Design review: a minibinder against a Bacteroidota cyclic nucleotide-binding domain protein

The target is a cyclic nucleotide-binding domain protein from Bacteroidota, and the sequence shown may be just one domain of it.

Target sequence: MSRFELFLKYPLFKGMSMDELFPLLTKVSLDFDNYTAGDLIFNKDIVCENLVFLLDGQVELENEQKEKRIAQGPELIVYTRLFGRKRNMPLTARALDNCSIMQIDRKSLLFLMRNSQTVLCNYLDLISDMIA

Starting binder, a helical design of 83 residues: MEFLIRAMRRALRNPGVSPRLRRIIRRIIRAVQEGPDDTRAITALFAEFHDEAMESGEASKNLAVAEVLFEMIVLENEFRKQQ

In silico complex, binder last:
Amino acid sequence: MSRFELFLKYPLFKGMSMDELFPLLTKVSLDFDNYTAGDLIFNKDIVCENLVFLLDGQVELENEQKEKRIAQGPELIVYTRLFGRKRNMPLTARALDNCSIMQIDRKSLLFLMRNSQTVLCNYLDLISDMIA
Amino acid sequence: MEFLIRAMRRALRNPGVSPRLRRIIRRIIRAVQEGPDDTRAITALFAEFHDEAMESGEASKNLAVAEVLFEMIVLENEFRKQQ
Repeated sequence: MSRFELFLKYPLFKGMSMDELFPLLTKVSLDFDNYTAGDLIFNKDIVCENLVFLLDGQVELENEQKEKRIAQGPELIVYTRLFGRKRNMPLTARALDNCSIMQIDRKSLLFLMRNSQTVLCNYLDLISDMIA
Repeated sequence: MEFLIRAMRRALRNPGVSPRLRRIIRRIIRAVQEGPDDTRAITALFAEFHDEAMESGEASKNLAVAEVLFEMIVLENEFRKQQ
């Protein structure tokens, strides 16, 4: 499955037409990184500045209560804490095998939401479902 | 660059991709082979592909075309970060 096919599977982009999507993508930053088993991807001690998309591979996630779970891509693993008063990363993440990660910074997310009601509503749905 | 080349080669194998887009893809592949550091020339060809893919409707109708567009955008963003 290509990176674009994985990108389209995330709820954040649900319902976007190509005519809406591609002009917006030219103005955002998409950062791709790869990790190998044992690598620290991010730590809960740092400021949360990005959406974090696990595209492929397995990651051990540890929350602030030291509870652990295994995430398998594709999964959006960080989407809170970009806004609001508590801005630290909600999780520590360590690669368990070869992992592919995509990140979208806060500035790019704001641009997408400002210029796409679809992305805005999808993001609000993600946050609302988390609170419910 | 590798992701873009792979996407373009998949598009060339896709029978639904128009002759016009195929010609642009072949020009991009040639440009990358001859001068991979000439980002201005390569970006100009990306603009030709983007305009044709959107005007023809192929970006909406053919996933292989949309994938090429996506990888072009990602690579162009990498070019800008290096400035």

The target site combines hydrophobic residues from helices (F4, F7, L8, M18, F22, P23 and L25), a loop (V28 and L30) and a strand (F32). Among them lie the polar S2, R3, E5, D19, T26, S29 and D31. The starting binder meets this surface mainly with its fourth helix, with some contact from its first and third.

All structures and outcomes here come from computer prediction, and none has been measured in an assay. Each candidate is made from the reference, the best design so far, and compared with it. Mutations and numbered positions always belong to the binder, and the residues they contact belong to the target.

The first candidate changes F to D at position 3, which packs against the target's R3, and A to Y at position 66, which rests on F4 and F22. The pair is predicted to weaken binding sharply. D3 makes a salt bridge with R3, and Y66 adds contact with M18 and a hydrogen bond to D19, while the binder's L63 loses E5. These mostly favorable-looking contacts do not explain the decline, though tyrosine may be too bulky for alanine's place.

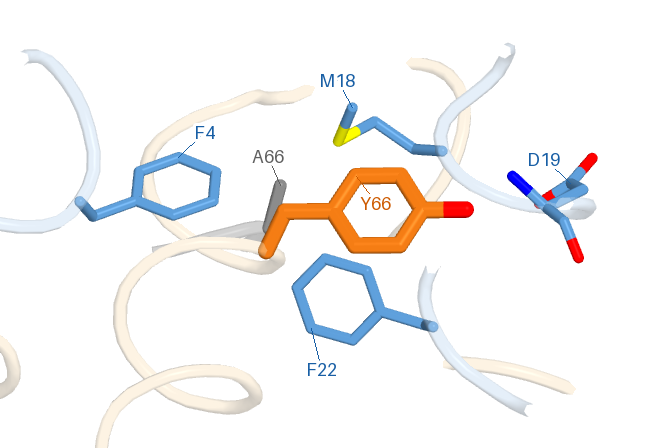
A to Y at position 66 beside target F4, M18, D19 and F22, with the old side chain gray, the new one orange and target residues blue. These views use one predicted model apiece and draw its polar contacts as dashes; the text follows the consensus of the predictions, so the two can differ.

Still on the starting design, the next candidate takes R to A at position 10, H to Q at position 50 and K to V at position 81. R10 grazes S2, H50 grazes F22 and T26, and K81 forms a salt bridge with D31. Predicted binding is greatly diminished. The binder adopts another pose, with Q50 hydrogen bonded to the target's R85, A10 brushing I131 and V81 making no lasting contact. Losing the salt bridge may help dislodge it.

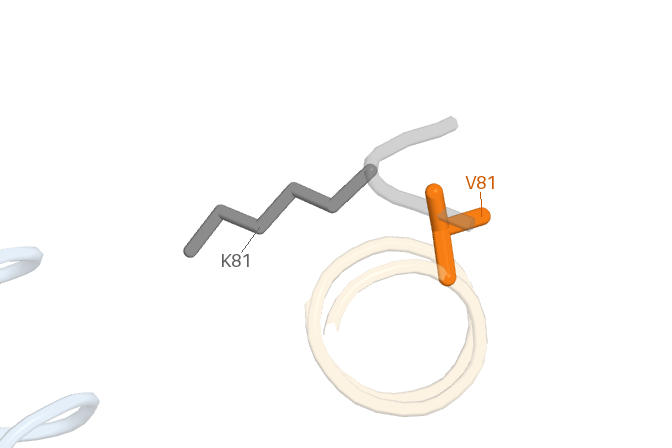
K to V at position 81, with the old binder overlaid on the new pose and no target residue near enough to draw.

Another candidate pairs H to Y at position 50, at the fringe of F22 and T26, with L to M at position 63, which lies against F4 and E5. This is predicted to boost binding, and it becomes the reference. Y50 packs against T26, and M63 against F4 and L8. The binder's M54 gains P23, although its N77 loses a hydrogen bond to the V28 backbone. A larger ring and a flexible methionine plausibly cover more nonpolar surface, but their contributions cannot be separated.

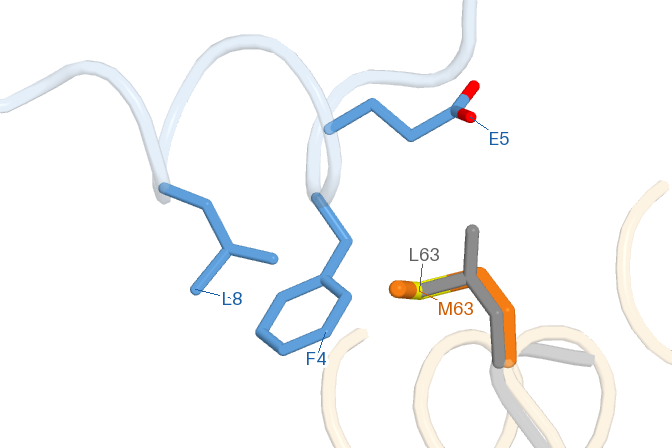
L to M at position 63, with target F4, E5 and L8.

Next come M to K at position 54, which covers F22 and P23, and F to H at position 70, which sits among R3, F4, F7, L25, L30 and F32. Together they are predicted to weaken binding severely. No reliable placement of the binder emerges. Both mutations put polar groups against hydrophobic surface, where they would probably shed water with little in return.

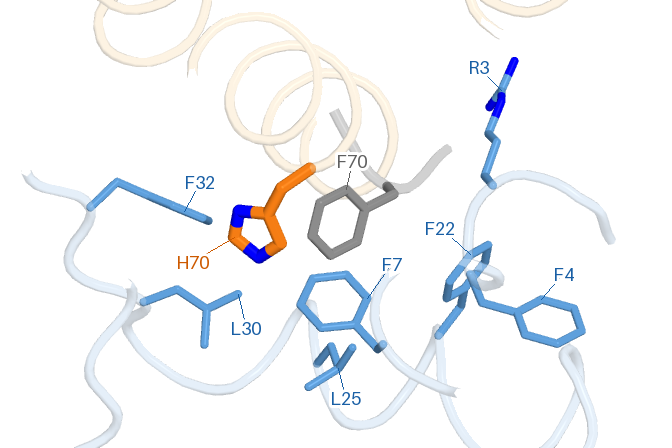
F to H at position 70, among target R3, F4, F7, F22, L25, L30 and F32.

L to H at position 69 and N to Q at position 77 alter a leucine touching F22 and an asparagine that, in this reference, hydrogen bonds to S29. The prediction is for much weaker binding. The complex is too uncertain to show new contacts. Glutamine keeps the amide, so the more polar histidine beside F22 is the likelier cause.

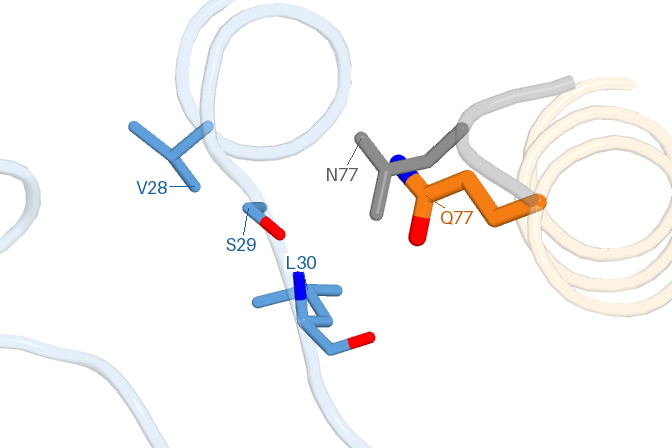
N to Q at position 77, near target V28, S29 and L30.

The following candidate has S to Q at position 60, E to K at position 71 and R to L at position 80. S60, in a loop, skims M18 and D19, E71 forms a salt bridge with the target's R3, and R80 skims T26 and V28. These mutations are predicted to diminish binding greatly. The binder's placement becomes uncertain, perhaps because lysine turns the attraction to R3 into repulsion.

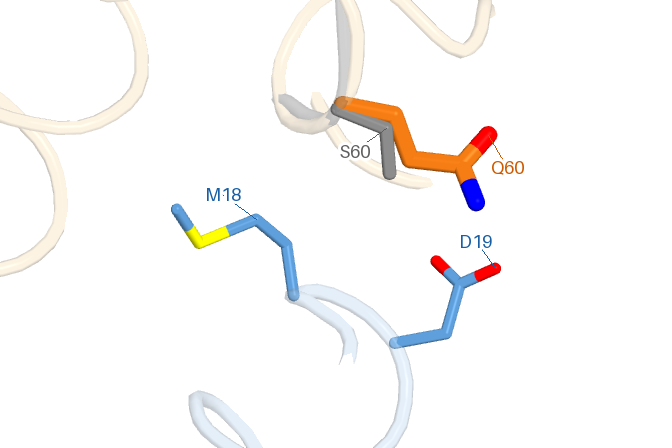
S to Q at position 60, overlaid on the reference pose near target M18 and D19.

S to V at position 60, A to L at position 66 and L to A at position 69 are tried together. The serine lightly touches M18 and D19, the alanine meets F4 and F22, and the leucine meets F22. Binding is predicted to weaken markedly. In a shifted pose, V60 contacts D19, L66 contacts F4 and M18, and A69 keeps F22, but the binder's Y50 leaves T26 and its M54 leaves F22 and P23. Both larger residues tried at position 66 accompany large losses, suggesting limited room there.

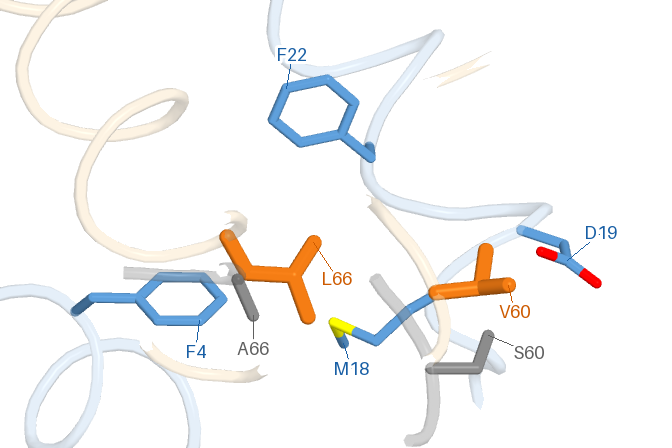
A to L at position 66 and S to V at position 60, with target F4, M18, D19 and F22.

A further candidate combines M to W at position 54, over F22 and P23, with N to L at position 77, the hydrogen bond partner of S29. A steep fall in binding is predicted. No dependable bound arrangement appears. Rigid tryptophan may not fit where methionine can bend, and leucine's side chain cannot hydrogen bond.

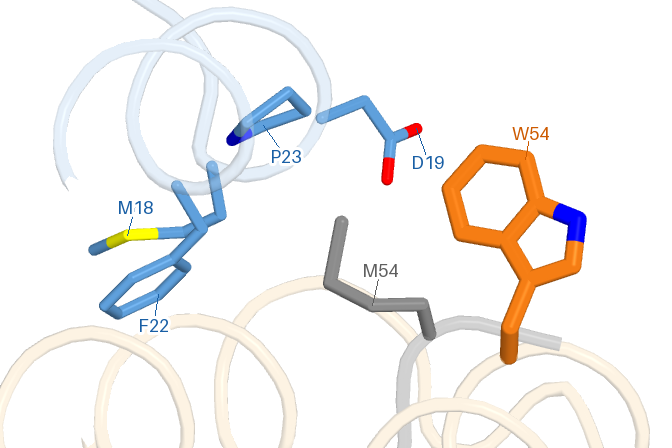
M to W at position 54, overlaid on the reference pose with target M18, D19, F22 and P23.

I to Y at position 73 comes with R to H at position 80. The isoleucine nestles against F22, L25 and T26, while the arginine only brushes T26 and V28. The combination is predicted to weaken binding substantially. Y73 hydrogen bonds to the L25 and V28 backbones and packs against L25, T26, V28 and L30, but gives up F22. H80 has no stable contact, and the binder's Y50 and M54 lose T26 and F22 respectively. The large ring may win its contacts by displacing the neighboring helix.

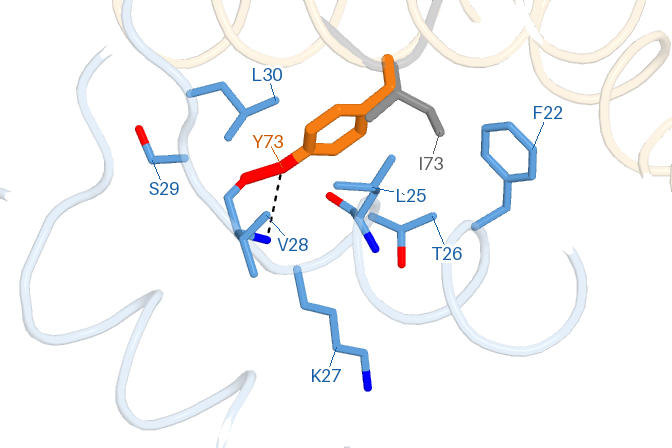
I to Y at position 73, with target F22, L25, T26, V28 and L30.

The next mutations are F to H at position 70, E to I at position 71 and K to E at position 81. F70 occupies the hydrophobic patch around F4, F7 and L30, while E71 and K81 pair with the target's R3 and D31. Modelled binding is sharply diminished. The binder finds no well-defined position. Any of the three could be responsible, since the central ring becomes polar, one salt bridge disappears and the other becomes a pairing of like charges.

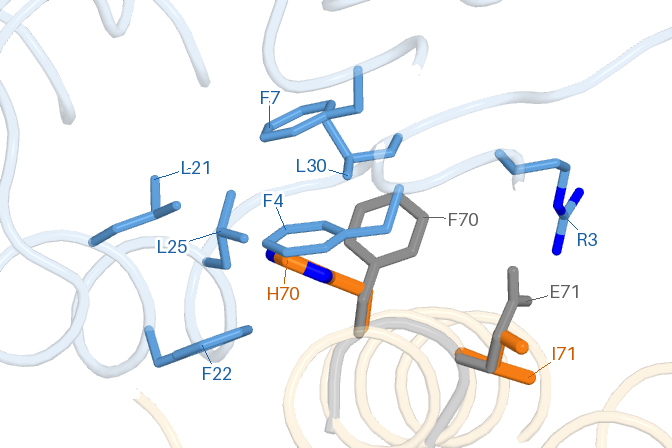
F to H at position 70 and E to I at position 71, overlaid on the reference pose with target R3, F4, F7, L25 and L30.

Another candidate carries M to W at position 54, F to I at position 70 and V to F at position 74. The original residues cover F22 and P23, the central hydrophobic patch, and F32, respectively. This set is predicted to weaken binding greatly. How it would dock is unresolved. All the replacements are hydrophobic, which suggests that shape matters as well as a nonpolar character.

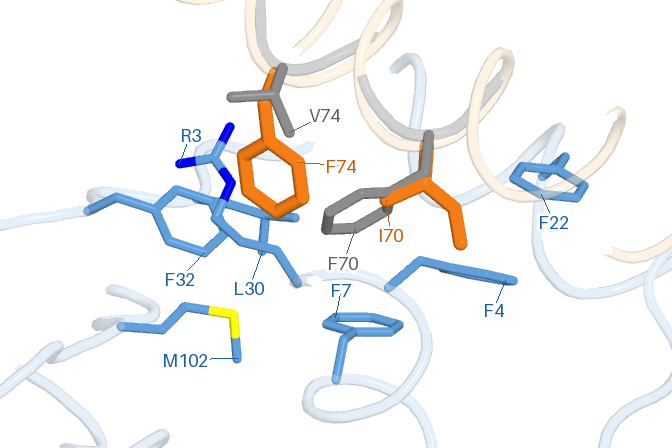
F to I at position 70 and V to F at position 74, overlaid on the reference pose with target R3, F4, F7, L30 and F32.

M to P at position 1 joins F to H at position 3 and N to Q at position 77. M1 has no lasting contact, F3 leans on the target's R3, and N77 hydrogen bonds to S29. The candidate is predicted to strengthen binding, and all three mutations carry forward in the new reference. P1 stays clear of the target and H3 keeps the R3 contact. Q77 packs against S29 and hydrogen bonds to the L30 backbone, so its longer reach is a plausible, though not isolated, source of the gain. Its presence here also casts more suspicion on H69 in the earlier pairing.

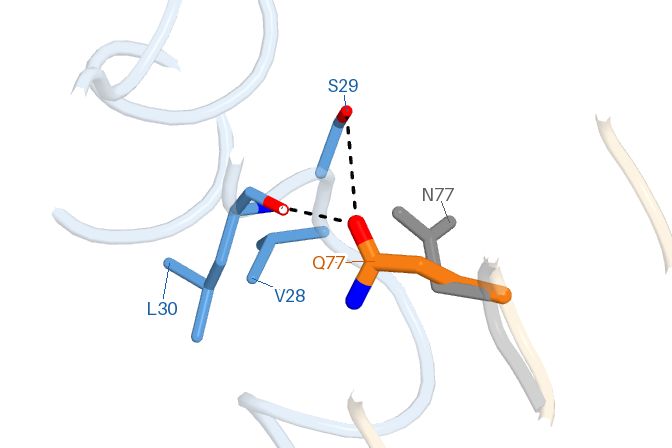
N to Q at position 77, alongside target V28, S29 and L30.

On this reference, H to Q at position 3 and V to I at position 74 change residues touching the target's R3 and F32. Predicted binding is essentially unchanged, so neither is kept. Q3 and I74 retain the same partners. Position 3 apparently needs no ring, and position 74 seems to have room for a slightly larger branched side chain.

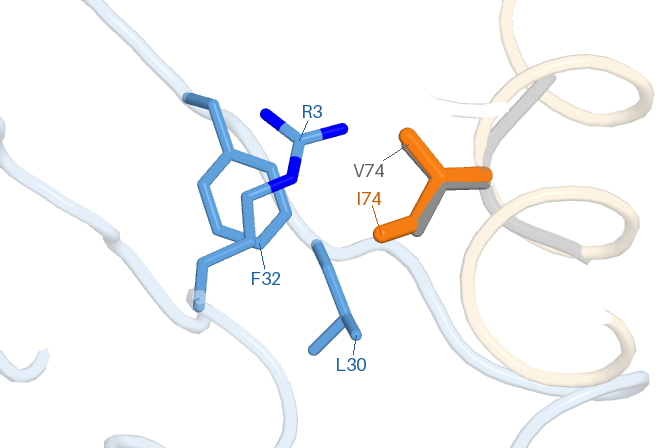
V to I at position 74, with target R3, L30 and F32.

Y to D at position 50 replaces the ring resting on T26, and E to R at position 78 replaces a residue with no persistent contact. The two are predicted to diminish binding heavily. Neither new residue engages the target steadily. The binder's S60 gains a hydrogen bond to D19, but its M54 loses F22 and P23 and its F70 loses R3. Tyrosine may help seat the third helix in a way that short, charged aspartate cannot.

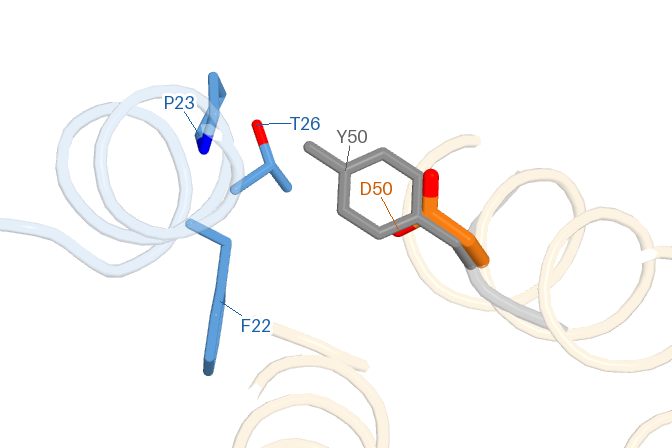
Y to D at position 50, near target F22, P23 and T26.

The next candidate takes H to R at position 3, M to L at position 63 and F to M at position 70. H3 touches the target's R3, M63 touches F4 and L8, and F70 fills the central patch. Far weaker binding is predicted. No trustworthy complex results. Arginine may repel the target's R3, and methionine lacks phenylalanine's broad, flat face. Leucine at position 63 is compatible with the starting pose, so it is a less likely cause.

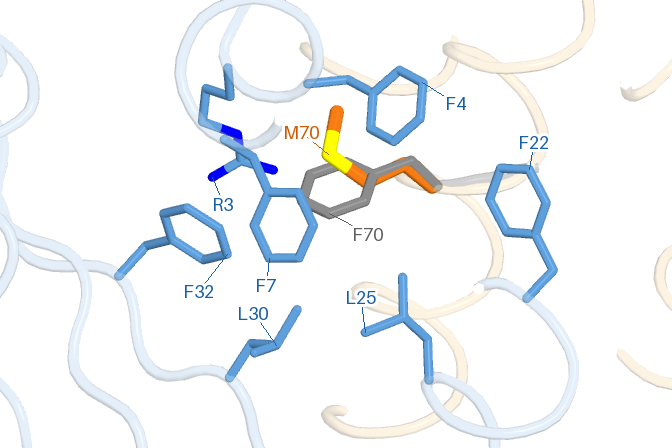
F to M at position 70, overlaid on the reference pose with target R3, F4, F7, L25, L30 and F32.

E to Y at position 71 and K to Y at position 81 replace the salt bridge partners of the target's R3 and D31. This is predicted to weaken binding drastically. The binder's location is left in doubt. Uncharged tyrosine can reproduce neither ion pair, suggesting that at least one helps to hold the helix in place.

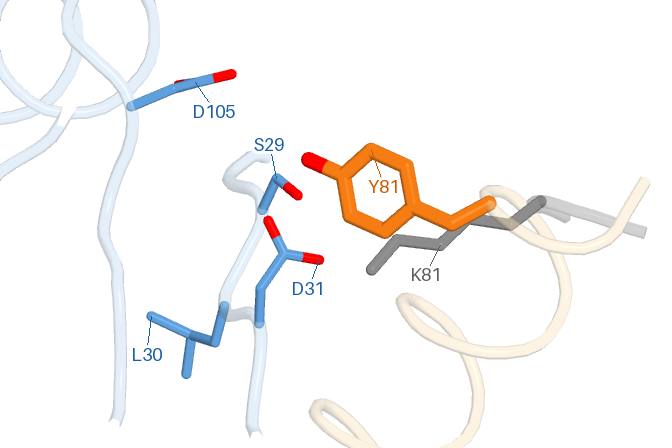
K to Y at position 81, overlaid on the reference pose with target S29, L30, D31 and D105.

A to R at position 41, S to G at position 60 and E to D at position 67 are made together. A41 makes no regular contact, S60 grazes M18 and D19, and E67 hydrogen bonds to S2 while packing against S2 and F4. Binding is predicted to stay about level, and the reference stands. R41 remains uninvolved and G60 brushes M18. D67 keeps the hydrogen bond but loses the packing and sits near the like-charged E5. The binder's M54 and M63 pick up D19 and E5, so small gains and losses may cancel.

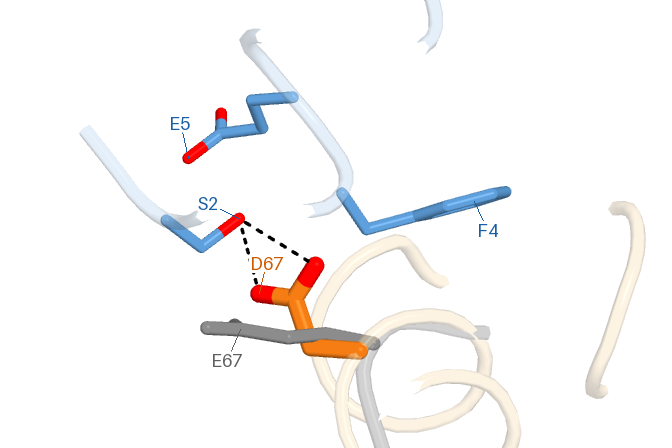
E to D at position 67, with target S2, F4 and E5.

E to K at position 67 is combined with Q to N at position 77 and R to L at position 80. E67 engages S2 and F4, Q77 engages S29 and the L30 backbone, and R80 just reaches T26. The mutations are predicted to diminish binding sharply. No convincing bound structure is obtained. Earlier references hold their pose with N77, so suspicion falls more on L80 or on K67, whose amine cannot accept a hydrogen bond from S2 as either acid can.

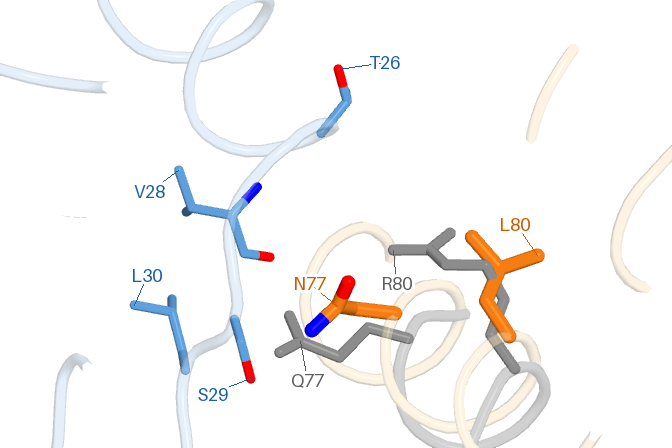
Q to N at position 77 and R to L at position 80, overlaid on the reference pose with target T26, V28, S29 and L30.

The best design overall adds P1, H3, Y50, M63 and Q77 to the starting binder. It is predicted to bind far more strongly than the start, and its interface is modelled with confidence.

Final binder sequence: PEHLIRAMRRALRNPGVSPRLRRIIRRIIRAVQEGPDDTRAITALFAEFYDEAMESGEASKNMAVAEVLFEMIVLEQEFRKQQ

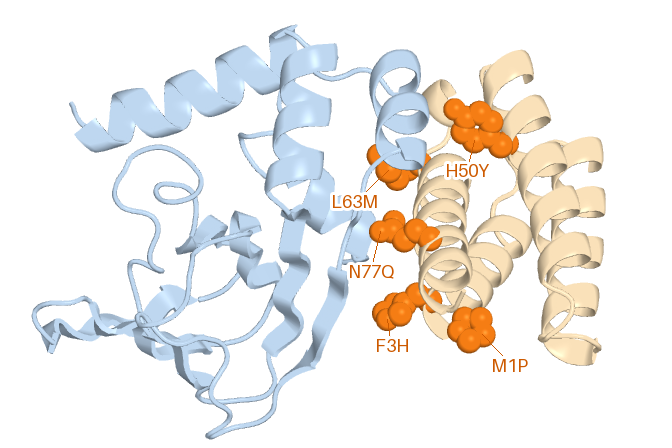
The whole final complex, with the target pale blue, the binder pale orange and side chains that differ from the start as orange spheres.

For this target, the predictions favor a closely fitted hydrophobic face, though every candidate changes several positions and individual preferences are therefore inferred. At its center is phenylalanine at binder position 70, against the target's F4, F7, L25, L30 and F32. Around the target's F22, they favor small alanine at position 66, leucine at 69, isoleucine at 73 and flexible methionine at 54. Methionine at 63 reaches F4 and L8, tyrosine at 50 covers T26, and valine or isoleucine at 74 suits F32.

At the edges, the predictions favor an acid at position 67 for the target's S2, glutamate at 71 for R3, glutamine at 77 for the L30 backbone and lysine at 81 for D31. Position 3 accommodates histidine or glutamine. They disfavor polar residues in the hydrophobic center, much larger side chains at positions 54, 66, 73 and 74, and removal or reversal of the paired charges. Despite its slight contact, arginine at 80 is safest kept, since every candidate replacing it fares much worse. New hydrogen bonds appear to be a poor trade when they cost the packing around the target's F22.